# Reshaping a small helical binder for 7,8-dihydroneopterin aldolase

The target is bacterial 7,8-dihydroneopterin aldolase, an enzyme of folate biosynthesis. The chain modelled here may be one domain of it.

Target sequence: MLATIHLKQLRFHGRHGVLPEEAVLGQPWIIDLDLVVDIAHAAATDDLAHTVNYAEVYSLCRDIVTGERFDLIEALANRILSAVLSAHPRVLSATITVHKPHVPIPGDHAGIALTTTLARS

The binder is a 92-residue miniprotein built from helices joined by short loops.

Starting binder sequence: GKLSESEEKLKRIALRIYYLMYLYRLVAEDPEKYKEAYEMVKKVREKMRKDPNSVDENDEDFKELRELFEKKVGVNFKDVDEYFEKFWKDFQ

The predicted pose of the binder on its target:
């Protein structure tokens, strides 16, 4: 029984980006994470030990976004996905969307985002 | 409550940095289209990077930058102020 755990709209302050001003000011970042997990044992046993602790995934994501720095959103996305798969063997596949809502592009928009997936082979 | 004197100073510095980031982004992809504006924003951007307090609202280079982008690039700074206020609100 496969399920997707959705961590939705995780908001952190981070200093990512290629512009020097981004490192000085920082900015809000929004992360969506979708984790594909086999839940058969957890559902049958009602036991946290047989699923993914999403509080731990949240903290891992927070620590990377707030505590590390990347020039490219691709690098940030890959770092988070790699860390999640490494720390949580029960995650079969993870999809991240990294939102940069305050990119300085003229117009009425909600910024940019990158979506990418890393699967366990 | 209301912003303290220290918080208001920080916000004004942040606004000036936000302006430079925004204005640089408008012209950096095609420097030849707005060559004078591109060179001016690079100059002020580097000055502020070295010392954020060196460029305030009364700085002659900053005033020239604003005027140049308004007149030659067509920037409406009321729009940029609105973008900054949205940014600043989310920053909180």
């Amino acid at each position: 029984m496969l399920a997707t755990i959705h961590l939705k709209q995780l908001r952190f302050h981070g200093r990512h980006g290629v512009l020097p001003e981004e490192a000085v000011l920082g900015q809000p970042w929004i992360i969506d994470l979708d984790l594909v997990v086999d839940i058969a044992h957890a559902a049958a046993t009602d036991d946290l030990a047989h699923t993914v602790n999403y509080a731990e995934v949240y903290s891992l994501c927070r620590d990377i976004v707030t505590g590390e720095r990347f020039d490219l959103i691709e690098a940030l996305a890959n770092r988070i996905l790699s860390a999640v798969l490494s720390a949580h063997p029960r995650v079969l596949s993870a999809t991240i969307t990294v939102h940069k809502p305050h990119v300085p592009i003229p117009g009425d928009h909600a910024g940019i985002a990158l979506t990418t997936t890393l699967a366990r082979s | 409550g209301k912003l303290s004197e220290s918080e208001e100073k920080l916000k004004r510095i942040a606004l000036r940095i936000y302006y430079l980031m925004y204005l640089y982004r408008l012209v950096a992809e095609d420097p030849e289209k707005y060559k004078e504006a591109y060179e001016m924003v690079k100059k002020v951007r580097e000055k502020m990077r070295k010392d954020p307090n060196s460029v305030d609202e009364n700085d002659e280079d900053f005033k020239e930058l604003r005027e140049l982008f308004e007149k030659k690039v067509g920037v409406n700074f009321k729009d940029v102020d609105e973008y900054f206020e949205k940014f600043w609100k989310d920053f909180q």

Everything below, poses and effects alike, is a plausible but untested prediction from a structural model. The starting design had no settled position on the target: the model could not place it with confidence, so its contacts could not be described reliably. Each mutant was compared with the best design so far, and its edits were kept only if it was predicted to improve on that design.

## F87Y

The edit replaced Phe87, in the binder's helix 5, with tyrosine, which keeps the aromatic ring and adds a hydroxyl. It was disfavored by the calculation, so Phe87 stayed. Neither version was placed confidently, and the contacts therefore offered no explanation.

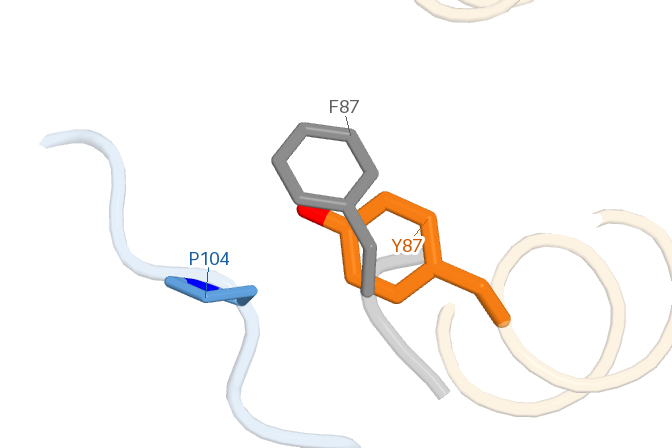
Close-up of F87Y near the target's Pro104, with the old side chain in gray, the new one in orange and the target in blue. Here and below, any dashes link polar atoms that lie close in one sampled model; the text goes by what most predictions agree on, which may be fewer bonds.

## Y83Q

Also in helix 5, Tyr83 was exchanged for glutamine, trading an aromatic ring for a smaller, polar amide. The predicted effect was strongly positive, and Gln83 was carried forward. The binder now had a confident pose, in which the Gln83 side chain hydrogen-bonded to the backbone of the target's Ile105 and Gly107. A likely reason is that an amide can satisfy exposed polar backbone groups.

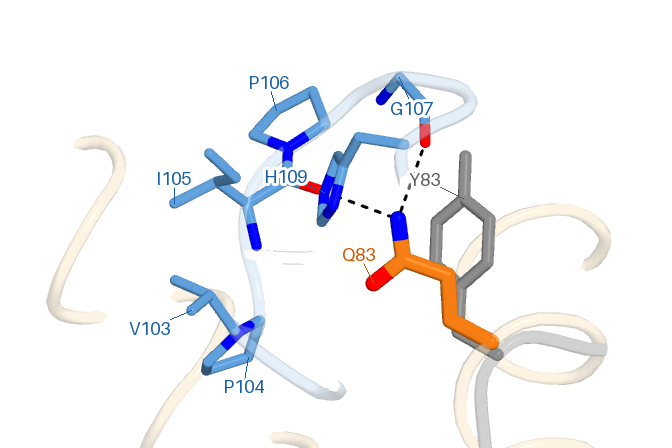
Close-up of Y83Q beside the target's Pro104, Ile105, Pro106 and Gly107.

## E67K and F91S

This mutant reversed a charge in helix 4 (E67K) and cut a large aromatic down to a small polar residue near the end of helix 5 (F91S). Together the edits were favored by the calculation, and both were kept. Residue 67 had no steady contact with the target before or after. Phe91 had packed against the target's His13 and Leu25, whereas Ser91 only grazed His13 and Pro28. The contacts thus shrank while the prediction improved, which they don't explain, and the two edits can't be separated.

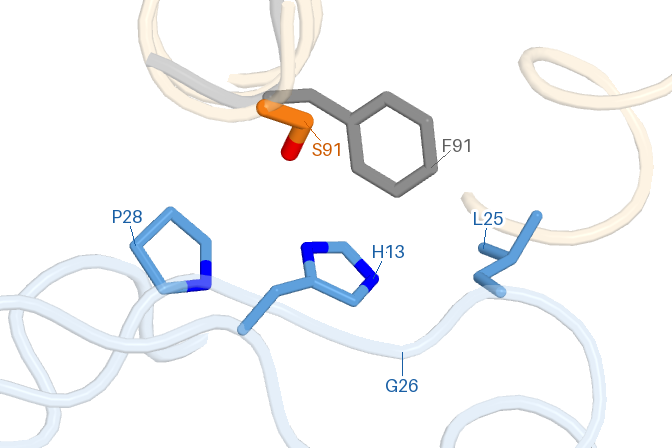
Close-up of F91S near the target's His13, Leu25, Gly26 and Pro28.

## R45F and R49H

Two arginines in helix 2 were changed, one to phenylalanine and the other to histidine. The pair was expected to hurt badly, and the best design so far was left unchanged. In that design, Arg45 formed a salt bridge with the target's Glu21 and lay against Pro20, which Arg49 also contacted. The mutant lost its confident pose. Removing the positive charge opposite Glu21 may have contributed, though R49H could be responsible too.

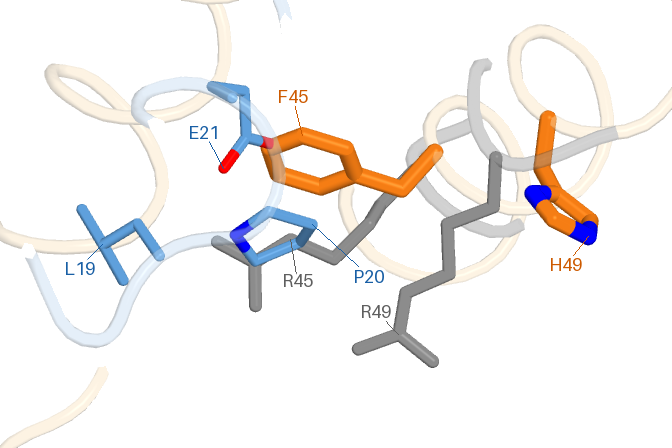
Close-up of R49H and R45F by the target's Leu19, Pro20 and Glu21.

## R49F, F87Q and D90S

Here Arg49 became phenylalanine, Phe87 became glutamine and Asp90 became serine. The predicted effect was strongly negative, and none of the three was adopted. Before the change, Phe87 nestled among the target's Leu25, Gln27, Pro28 and His102, Asp90 hydrogen-bonded to His102, and Arg49 touched Pro20. No reliable pose survived. Replacing an aromatic ring with a polar amide in a largely nonpolar setting is one plausible cause, but the edits were not tested apart.

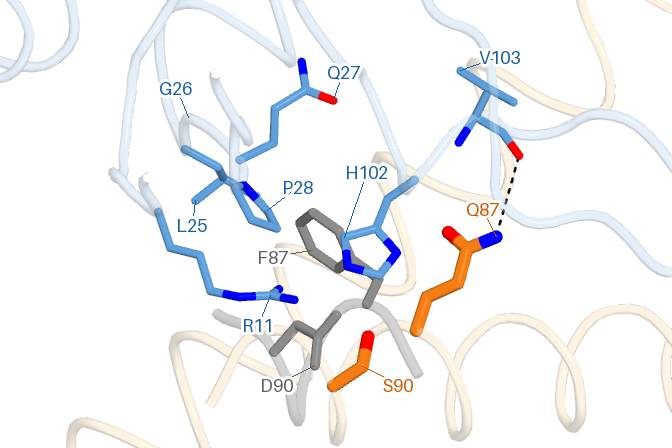
Close-up of F87Q and D90S around the target's Leu25, Gln27, Pro28 and His102.

## D79I

This single edit put a greasy isoleucine in place of the charged Asp79 in helix 5. It was expected to hurt, so aspartate was retained. Residue 79 made no steady contact with the target in either version, but the hydrogen bond from Gln83 to the backbone of the target's Ile105 disappeared. That loss fits the result, although how residue 79 might have caused it remains unclear.

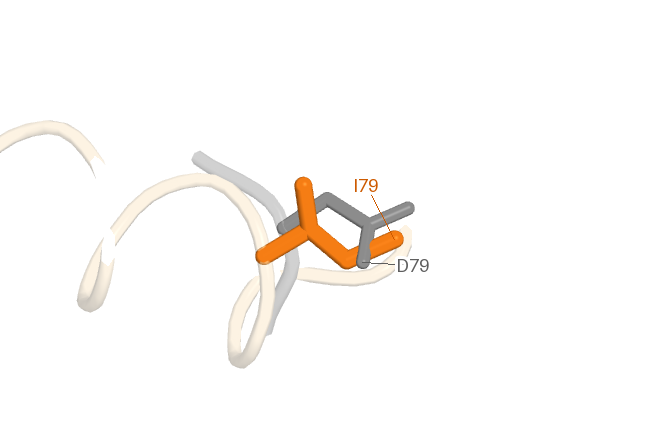
Close-up of D79I, with no target residue close enough to be drawn.

## E60P and Q83W

One edit placed a proline in helix 4 at position 60; the other swapped Gln83 for tryptophan. The calculation heavily disfavored this mutant, and both original residues remained. Glu60 had no steady contact with the target, while Gln83 hydrogen-bonded to the backbone of Ile105. With both edits in place, the pose was no longer reliable. Tryptophan is far bulkier than glutamine and lacks its amide, which may have mattered, but the proline could equally have disturbed its helix.

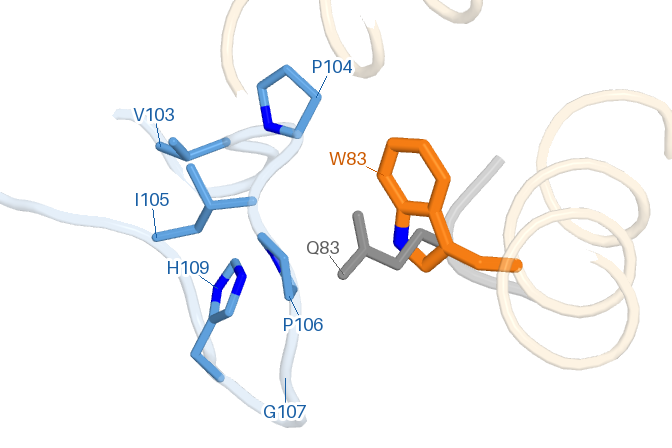
Close-up of Q83W near the target's Pro104, Ile105, Pro106 and Gly107.

## I17Y, Y18Q and S91Q

Helix 1 received two neighboring edits, I17Y and Y18Q, while Ser91 in helix 5 was lengthened to glutamine. A large negative effect was predicted, and the best design so far stood. Ile17 had packed against the target's Glu21 and Leu25, Tyr18 had rested on Pro104, and Ser91 had made only slight contact with His13 and Pro28. All of this became uncertain in the mutant. Tyrosine may be too large for the space Ile17 filled, but the combination leaves that open.

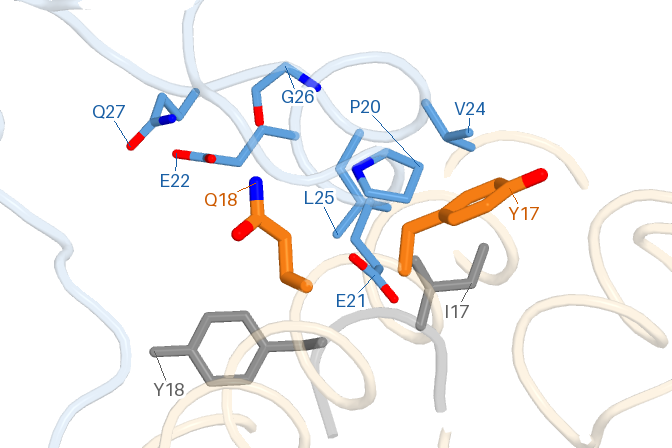
Close-up of I17Y and Y18Q by the target's Glu21, Val24 and Leu25.

## Y22F

Only a hydroxyl was removed here, from Tyr22 in helix 1. Even so, the edit was strongly disfavored by the calculation, and tyrosine was kept. The Tyr22 ring had packed against the target's Pro104, Ile105 and Pro106, a surface that phenylalanine should also suit. The mutant nonetheless lost its confident pose, and the earlier contacts do not show why.

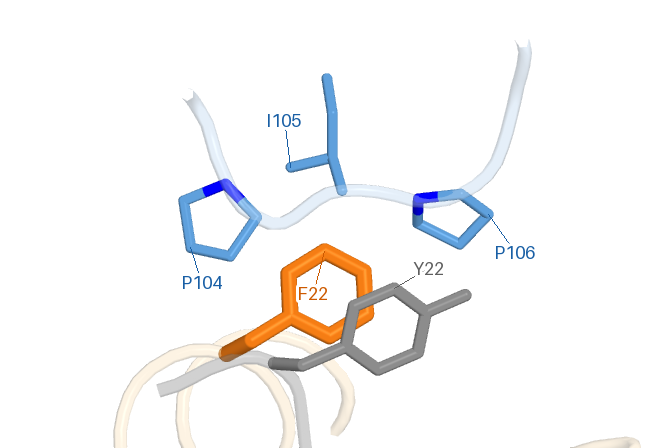
Close-up of Y22F against the target's Pro104, Ile105 and Pro106.

## N58E

Asn58, in a loop of the binder, was changed to the negatively charged glutamate. This was expected to hurt severely, and asparagine stayed. The residue had no steady contact with the target beforehand, yet the confident pose vanished. Nothing at the interface accounts for the size of the effect.

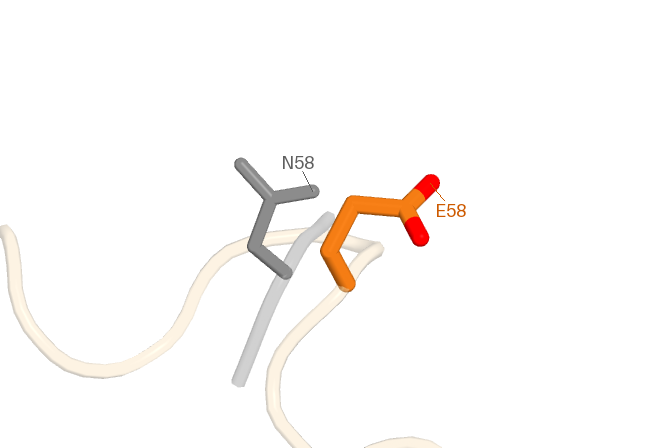
Close-up of N58E, with no target residue close enough to be drawn.

## I17K, R25Q and R45L

This mutant gave position 17 a positive charge and removed one each from positions 25 and 45. The predicted effect was strongly negative, so nothing was carried forward. Ile17 had packed on the target's Glu21 and Leu25, and Arg45 had paired with Glu21. Arg25 had lain against Pro104, but close to the like-charged Lys100. Losing the Arg45 salt bridge is a reasonable suspect, although the pose became unreliable and the three effects cannot be divided.

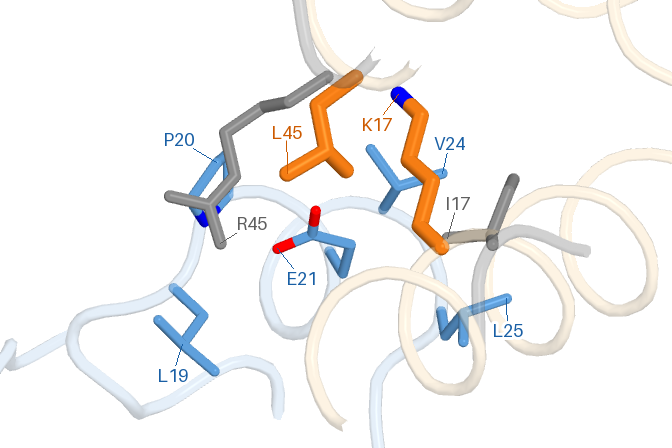
Close-up of I17K and R45L near the target's Pro20, Glu21, Val24 and Leu25.

## A14Y

Near the start of helix 1, the small Ala14 was enlarged to tyrosine. The calculation strongly disfavored the edit, and alanine was retained. Ala14 had only brushed the target's Leu25, and the enlarged version had no dependable pose. The likeliest reading is that the site had too little room for a bulky ring.

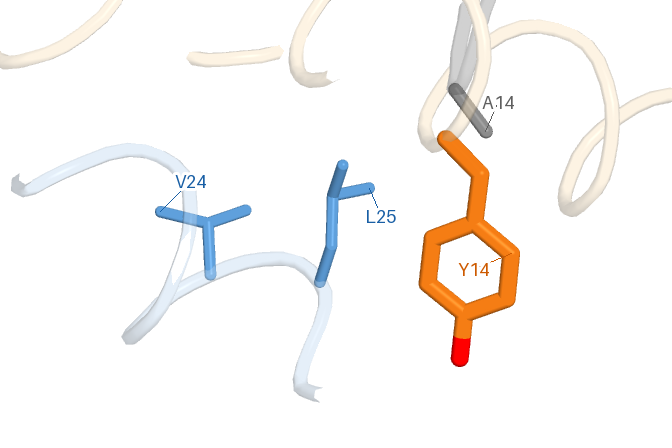
Close-up of A14Y beside the target's Val24 and Leu25.

## R25L, L65I and D79I

Arg25 in helix 1 became leucine, Leu65 in helix 4 became isoleucine, and D79I was tried once more. This combination was favored, and all three edits joined the best design so far. Leu25 of the binder packed against the target's Leu19, Pro104 and Pro106, where arginine had sat near the like-charged Lys100. Asp90 also gained contact with Pro28, while Leu20, Tyr22 and Tyr24 each lost some packing. Exchanging an ill-placed charge for a nonpolar side chain probably helped, but R25L was never tested alone. Residues 65 and 79 made no steady target contacts.

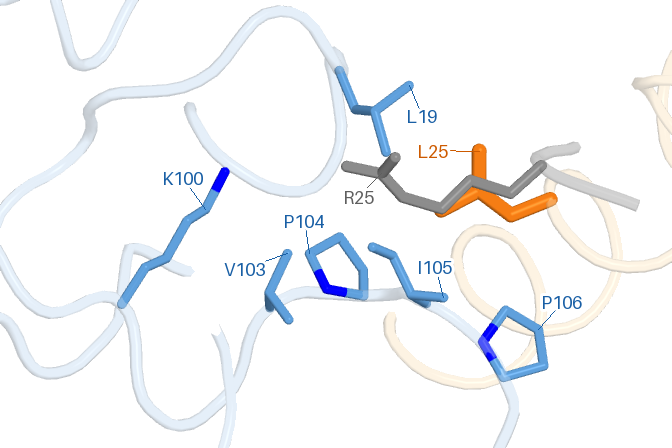
Close-up of R25L among the target's Leu19, Lys100, Pro104 and Pro106.

## Y18V, M21H and F87W

Two edits in helix 1, Y18V and M21H, were combined with a larger aromatic at position 87. The mutant was expected to fare much worse, and the design did not change. Met21 had packed on the target's Leu19, Glu21 and Pro104, and Phe87 on Leu25, Gln27, Pro28 and His102, whereas Tyr18 only skimmed Leu25. The pose was lost. Tryptophan's extra size and histidine's polarity are both possible causes.

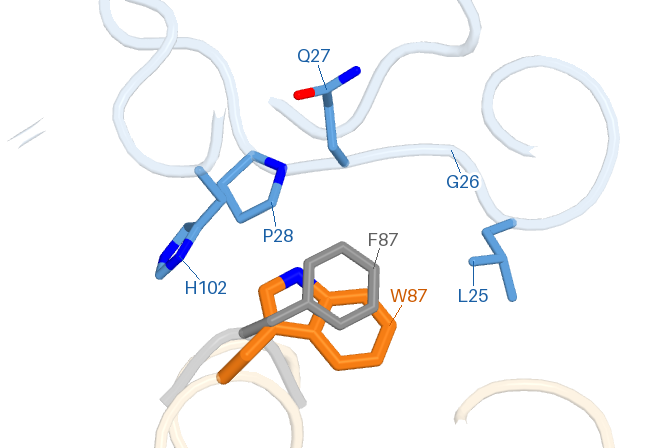
Close-up of F87W by the target's Leu25, Gln27, Pro28 and His102.

## Y22F, in the updated design

The same loss of a hydroxyl was tested in the new background. This time the predicted effect was essentially neutral, and Tyr22 remained. Phe22 packed on the target's Pro104, Ile105 and Pro106, where Tyr22 had reached only Pro106. Gln83 also regained its hydrogen bond to the Ile105 backbone, but the binder's Leu25 lost contact with Pro106. These gains and losses may roughly have canceled.

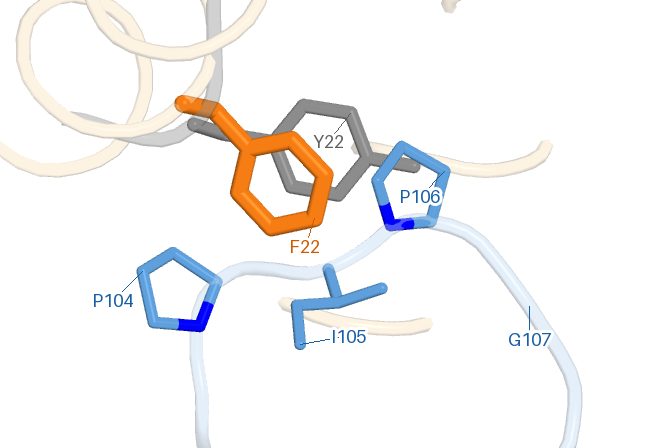
Close-up of Y22F near the target's Pro104, Ile105, Pro106 and Gly107.

## P31K, F62W and F87Y

A loop proline became lysine, Phe62 in helix 4 became tryptophan, and F87Y returned. The predicted effect was strongly negative, and all three edits were dropped. Positions 31 and 62 had no steady target contact in either version. Tyr87 still packed on the target's Gln27, Pro28 and His102, and its side chain hydrogen-bonded to the backbone of Leu25 and Gly26. However, Phe87's packing on Leu25 and Asp90's on Pro28 were gone. The new polar contacts evidently did not compensate, though the other edits may share the blame.

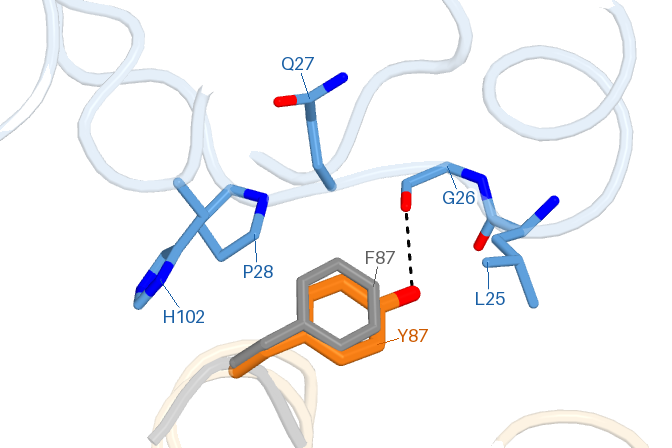
Close-up of F87Y around the target's Leu25, Gly26, Gln27, Pro28 and His102.

## Y18E, L20M and K86Q

Helix 1 took a negative charge at position 18 and a methionine at position 20, while Lys86 in helix 5 became a neutral glutamine. The calculation disfavored this mutant by a wide margin, and the best design so far was kept. All three original residues had made only light contact, with the target's Leu25, Glu21 and His102 respectively. The pose became unreliable. Placing a charge beside nonpolar Leu25 may have hurt, but no edit was isolated.

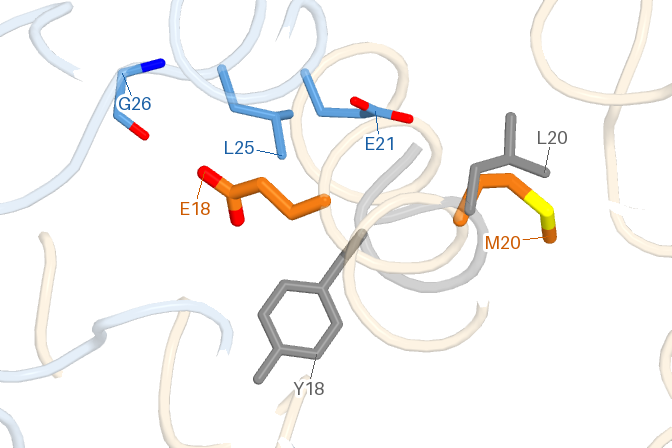
Close-up of Y18E and L20M near the target's Glu21, Leu25 and Gly26.

## The best design overall

The best design combined Y83Q, E67K, F91S, R25L, L65I and D79I. It was predicted to be far better than the starting binder and had a confident modelled interface.

Final binder sequence: GKLSESEEKLKRIALRIYYLMYLYLLVAEDPEKYKEAYEMVKKVREKMRKDPNSVDENDEDFKEIRKLFEKKVGVNFKIVDEQFEKFWKDSQ

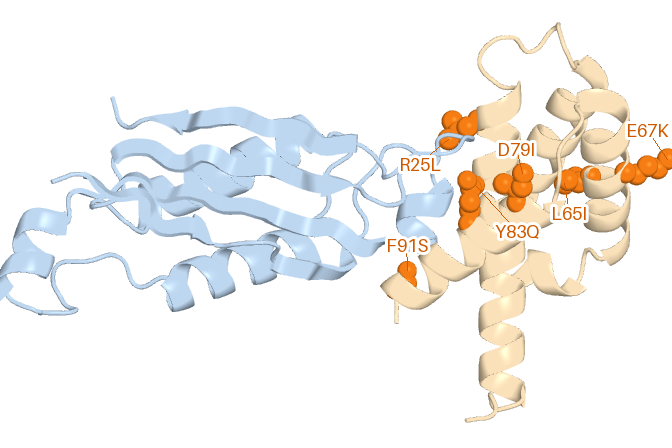
The whole final complex, with the target in pale blue, the binder in pale orange and the side chains that differ from the start as orange spheres.

## What this target wants from a binder

The predictions favor a mostly nonpolar face on helix 1. Ile17, Met21, Tyr22, Leu25 and Leu26 of the binder cover the target's Leu19, Glu21, Leu25, Pro104 and Pro106. Medium-sized nonpolar side chains suit most of this strip, while position 22 takes an aromatic; whether tyrosine and phenylalanine are interchangeable there depended on the background. Position 14 is best kept small.

Helix 2 should offer a positive charge to the target's Glu21, as Arg45 does. Both mutants lacking it were strongly disfavored, although each carried other edits.

On helix 5, glutamine at position 83 has the clearest support, since it can hydrogen-bond to the target's backbone around Ile105 and Gly107. Phenylalanine is the safest choice at 87, where tyrosine, glutamine and tryptophan were all disfavored, mostly alongside other edits. Asp90 is worth keeping for its contacts with His102 and Pro28.

The things to avoid are a positive charge near the target's Lys100, bulk where helix 1 lies close, and casual changes away from the interface: N58E touched nothing on the target, yet was predicted to be very costly.